The target is a cystatin domain-containing protein from Brachionus, or possibly one domain of it. Its site spans a strand surface (F45 to Y55), a neighbouring helix and loops.

Target sequence: MMTCGGLGQAQPVNEDIHDLVKQVKSQLATHAPGHENQDLEPISFRSQIVNGVNYFIKCKSGDQHVHLKVHKPLPHTQEGPTLTGVQTGKSDQDEVAFF

Starting binder, a helical miniprotein of 87 residues: SEERLEIMREVGQQLLEFFQETKDEGYSDEERADFAVWVMVFQFGEEDKDEWLDILEEVFERLGMDVDRRMLERAFRRVMRRKRRRR

Here is the predicted structure of the unmutated complex.
Amino acid sequence: MMTCGGLGQAQPVNEDIHDLVKQVKSQLATHAPGHENQDLEPISFRSQIVNGVNYFIKCKSGDQHVHLKVHKPLPHTQEGPTLTGVQTGKSDQDEVAFF
Amino acid sequence: SEERLEIMREVGQQLLEFFQETKDEGYSDEERADFAVWVMVFQFGEEDKDEWLDILEEVFERLGMDVDRRMLERAFRRVMRRKRRRR
Repeated sequence: MMTCGGLGQAQPVNEDIHDLVKQVKSQLATHAPGHENQDLEPISFRSQIVNGVNYFIKCKSGDQHVHLKVHKPLPHTQEGPTLTGVQTGKSDQDEVAFF
Repeated sequence: SEERLEIMREVGQQLLEFFQETKDEGYSDEERADFAVWVMVFQFGEEDKDEWLDILEEVFERLGMDVDRRMLERAFRRVMRRKRRRR
């Protein structure tokens, strides 16, 4: 069996995902210059349980889409989330995937 | 909805696998409860609390860990207290 598109189910965003994107928005300047000045509209996300959680978040940014990888560390560490990756040049038809 | 409940079960399965993989890493049962509840609150909120608490009870029962509903309820109160303080 091929694992093509083995993306599993994306989740609808909530207020906490919106807040997460706001928290890491300034970090976009080094990953995707120009997008840090756009209003980002989170659309969907997927999660991966690691030491903490990796959130893979599909966002509309102007007339493009970007996918963010945000690591939210374990709660007892009291550390803030980190933008660890960005995929740019995405379309509305691209589903968020692990990267 | 059924789709939302299915997603909650998928997250529960990820938590089960994480706790199996980290079984020997010295986490207390309370730390596991806090993390599991923290994930569920972040992703689903408190409106579905009864549904995801049921899922978490099953997860810890399957793991053979000494985490019951009362402990999960206490973890929920701790998580909500921390969330409210950040406001």

Nothing here is measured in a lab: structures are predicted, and each effect is judged from the model's rating of the interface. Every variant edits the parent, the best binder so far.

## Aspartate at 42

Should F42D be considered a downgrade from the parent? Yes, a predicted downgrade. On binder helix 2, F42 rests against target D16, I17, L20, Y55 and K72. Aspartate gains a salt bridge to K72 and a hydrogen bond to Y55, but gives up the hydrophobic packing and sits near the like-charged D16, probably a poor trade.

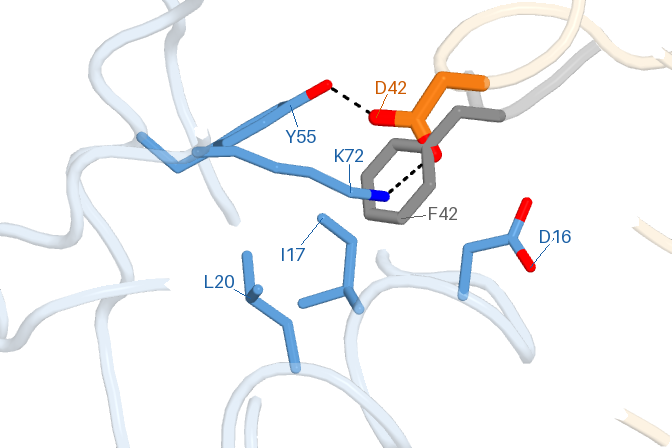
F42D beside target D16, I17, L20, Y55 and K72, with the old side chain gray, the new orange and the target blue. In every panel, a dashed line is a polar contact in that particular model; the text counts only contacts that most of the models share.

## Leucine at 7, aspartate at 42

After I7L/F42D, how well does this binder bind? Less well than the parent, the model predicts. On helix 1, leucine touches target Q9 and Q11 just as isoleucine does. D42 again leaves target I17 and L20 uncovered, the likelier cause.

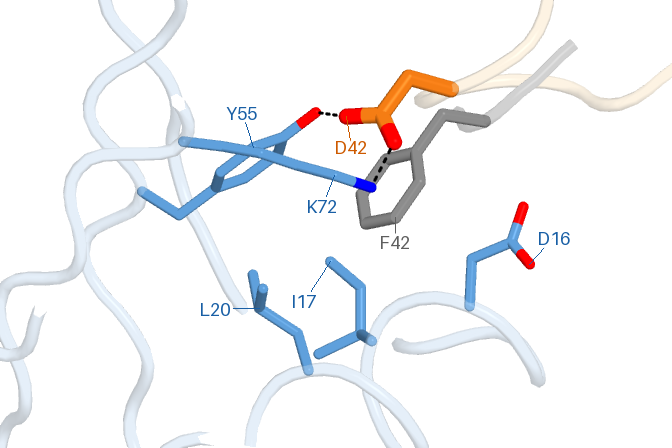
F42D near target D16, I17, L20, Y55 and K72.

## Arginine at 7, aspartate at 42

Does I7R/F42D favour binding or disfavour it? The prediction strongly disfavours it, and the model cannot place the binder reliably. Since F42D alone does less harm, a long, charged arginine may fit poorly beside target Q9 and Q11.

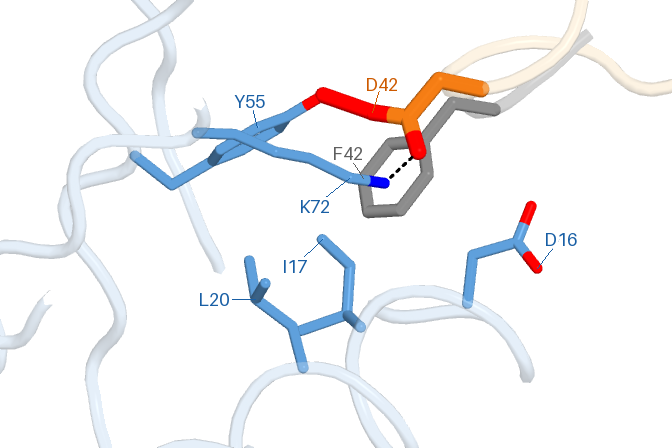
F42D with target D16, I17, L20, Y55 and K72.

## Glutamate at 18, alanine at 43

Is this binder improved by F18E/Q43A? It appears not; predicted binding worsens sharply, with no trustworthy arrangement. In the parent, F18 on helix 1 covers target I49 and V50, while Q43 on helix 2 hydrogen-bonds to target S47 and Y55. Charge beside the hydrophobic pair or the loss of those bonds could be responsible.

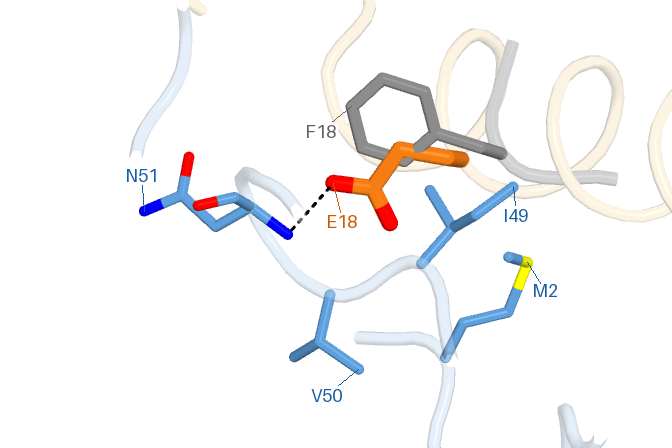
F18E beside target I49, V50 and N51.

## Leucine at 18, serine at 43

Suppose someone swapped in F18L/Q43S. Would that be an upgrade? No, a large predicted downgrade, again without a dependable placement. Leucine stays hydrophobic and serine polar, but both are smaller, so size and reach may matter at one or both positions.

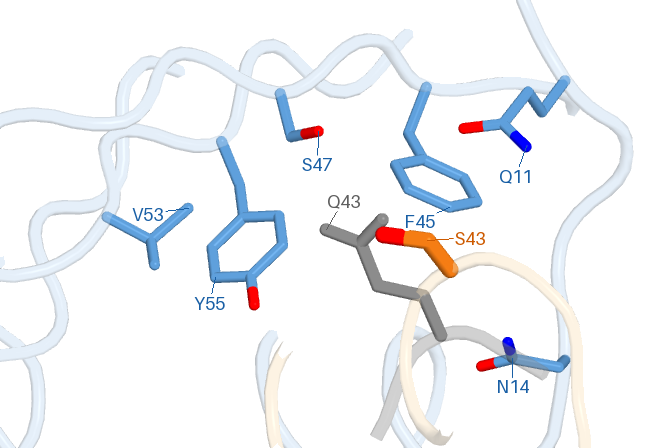
Q43S near target F45, S47 and Y55.

## Arginine at 21

Should E21R count as a downgrade? No, a predicted upgrade. On helix 1, glutamate has no consistent target contact and arginine only grazes target I49, so contacts hardly explain the gain. E21R joins the parent.

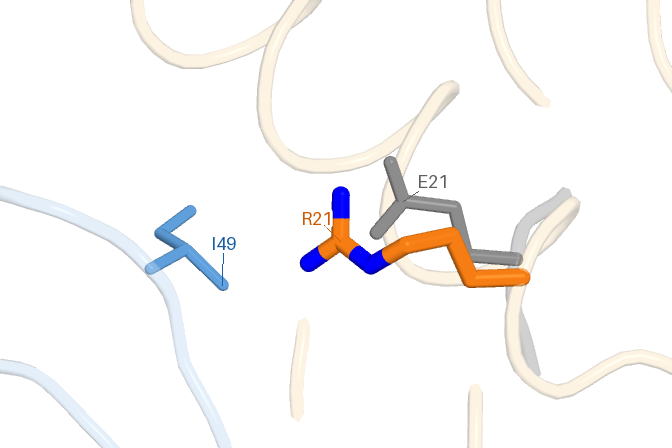
E21R beside target I49.

## Glutamine at 31, aspartate at 38

How well does the binder bind after E31Q/W38D? Much better than before, by prediction. Both sit on helix 2. W38 lies against target K72 and P75; aspartate keeps the P75 contact and pairs with the lysine's positive charge. Position 31, previously without a steady partner, now meets target H76, and binder Y27 settles against target L74 and H76. The salt bridge plausibly helps, though the edits share the credit. Both are carried forward.

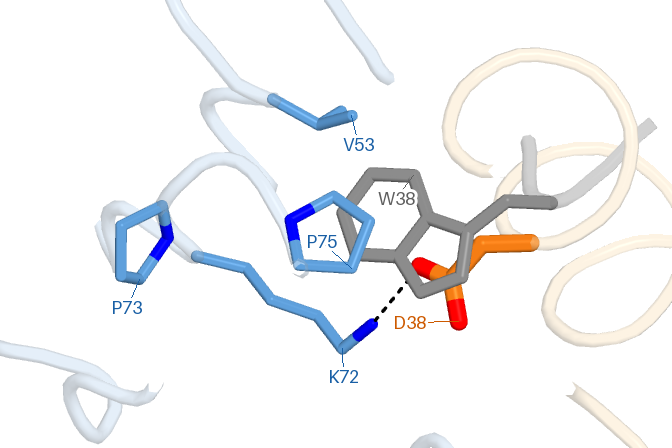
W38D near target K72 and P75.

## Leucine at 43, serine at 44

Does Q43L/F44S favour binding? The model says it disfavours it. In this parent, Q43 hydrogen-bonds to target Q11 and S47 and, through backbone, N14, while lying against F45 and Y55. Leucine retains only the F45 contact. Serine also drops F44's faint touch on target Q11, but the lost bonds seem the larger cost.

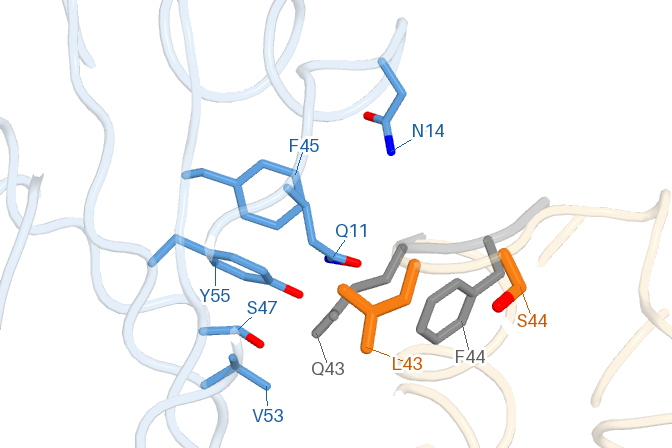
Q43L/F44S beside target Q11, N14, F45, S47 and Y55.

## Threonine at 39

Does V39T improve the binder? It appears not; predicted binding is about the same. On helix 2, both residues just brush target I49 and V53. Their similar shapes probably make the exchange tolerable. The parent keeps valine.

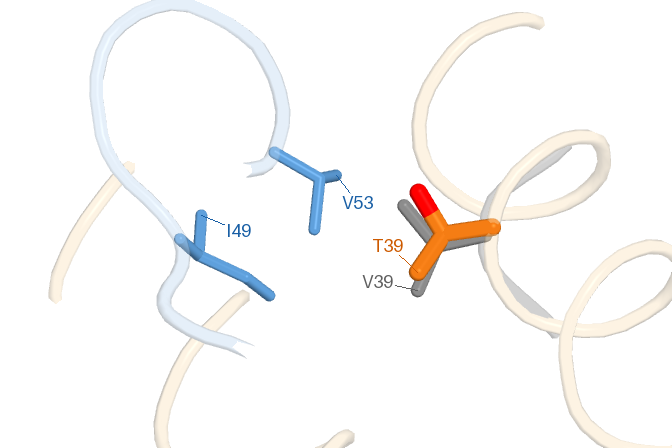
V39T near target I49 and V53.

## Serine at 10, asparagine at 44

Would swapping in E10S/F44N be an upgrade? No, a predicted downgrade. E10 on helix 1 leans on target Q9, and F44 skims target Q11; neither smaller replacement holds a contact. Binder I7 also leaves Q9, suggesting a looser hold on this loop.

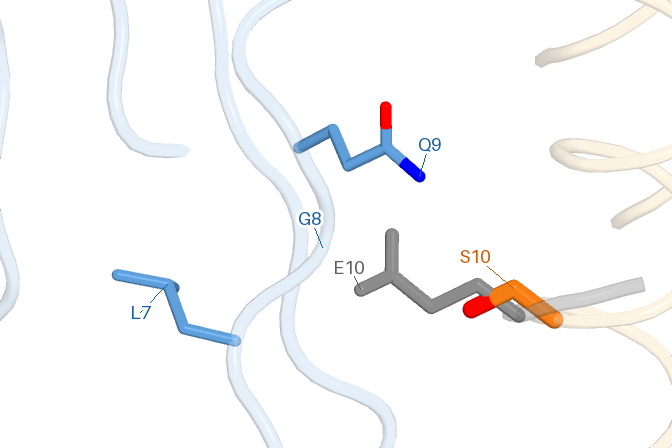
E10S beside target L7, G8 and Q9.

## Leucine at 83

Is K83L a downgrade from the parent? No, essentially a lateral move in the prediction. K83 on helix 4 forms a salt bridge with target D16, which leucine scarcely reaches. That bridge therefore seems dispensable, though the parent retains lysine.

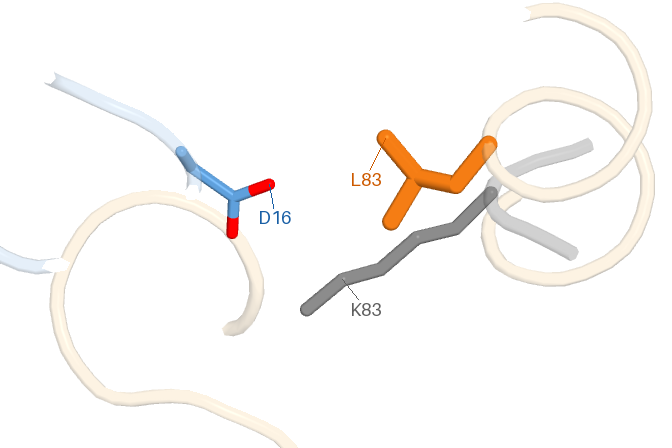
K83L near target D16.

## Phenylalanine at 38

After D38F, how well does the binder bind? Far less well, the model predicts. The ring rests on target K72 and P75, as tryptophan does in the starting binder, but the salt bridge disappears, along with binder Q31's contact to target H76. This single edit suggests that K72 is better met here by a negative charge than by an aromatic ring.

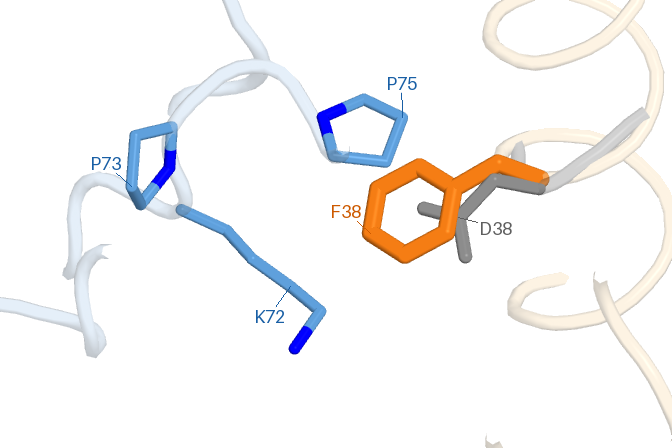
D38F beside target K72 and P75.

## Methionine at 39, threonine at 44

Does V39M/F44T favour binding or disfavour it? It is predicted to disfavour it heavily. Methionine presses more fully on target I49 and V53, while threonine loses the light contact with target Q11, as does binder Q43's hydrogen bond in its earlier form. The longer methionine may crowd the interface, but the edit at 44 could also contribute.

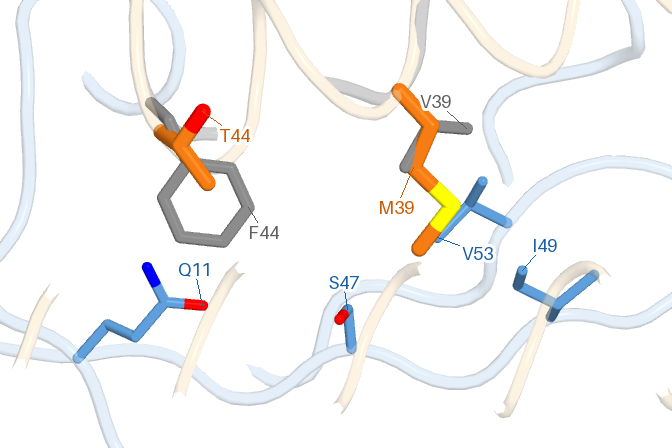
V39M/F44T near target Q11, I49 and V53.

## Methionine at 43, glutamate at 83

Is the binder improved by Q43M/K83E? It appears not; modelled binding worsens. Methionine lies against target S47 and Y55 without glutamine's hydrogen bonds, and glutamate puts negative charge beside target D16. Either could hurt.

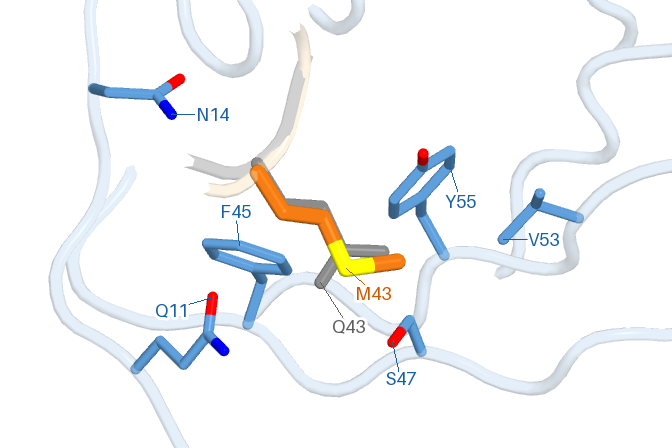
Q43M beside target Q11, N14, S47 and Y55.

## Methionine at 21

Suppose we swap in R21M. Is that an upgrade? No, the prediction is more of a wash. In the current parent, R21 hydrogen-bonds to the backbone of target I49, whereas methionine has no lasting contact. Perhaps the earlier gain owes more to removing glutamate than to adding arginine. The parent is unchanged.

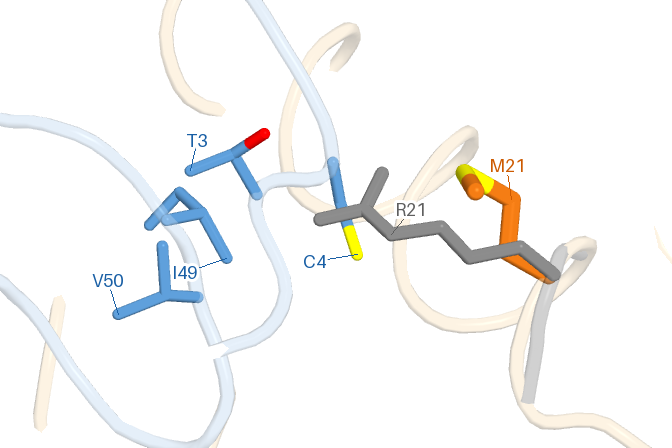
R21M near target I49 and V50.

## Tyrosine at 18, histidine at 21

Should F18Y/R21H be considered a downgrade? No, it is predicted to be roughly level. Tyrosine keeps an aromatic ring against target I49 and N51, though it loses V50, and histidine gives up the bond to the I49 backbone. Keeping the ring may be enough. Neither edit is carried forward.

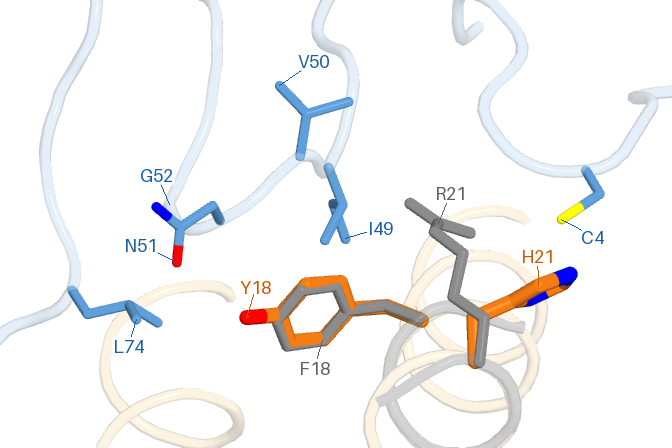
F18Y/R21H beside target I49, V50 and N51.

## What this target wants

The best design carries E21R/E31Q/W38D and is predicted to bind far better than the start, with a confidently modelled interface.

Final binder: SEERLEIMREVGQQLLEFFQRTKDEGYSDEQRADFAVDVMVFQFGEEDKDEWLDILEEVFERLGMDVDRRMLERAFRRVMRRKRRRR

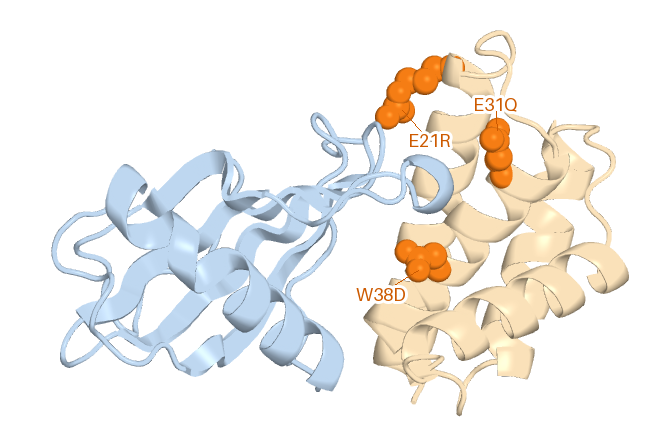
The final complex, with the target pale blue, the binder pale orange and side chains that differ from the start as orange spheres.

The predictions favour phenylalanine at binder 42, covering target I17, L20 and Y55, and aspartate at 38, paired with target K72. They also favour glutamine at 43, bonding to target Q11 and S47, and an aromatic ring at 18 over target I49, although these two are only tested in paired edits. Binder L15 and F35 add hydrophobic contact with I49, and Y27 and Q31 meet target H76, but their individual worth is untested.

Position 21 accepts arginine, methionine or histidine, 39 valine or threonine, and 83 lysine or leucine. The predictions argue against aspartate at 42 and phenylalanine at 38. Less certainly, they discourage arginine at 7, glutamate at 21 or 83, a long side chain at 39, and small polar replacements at 10 or 44.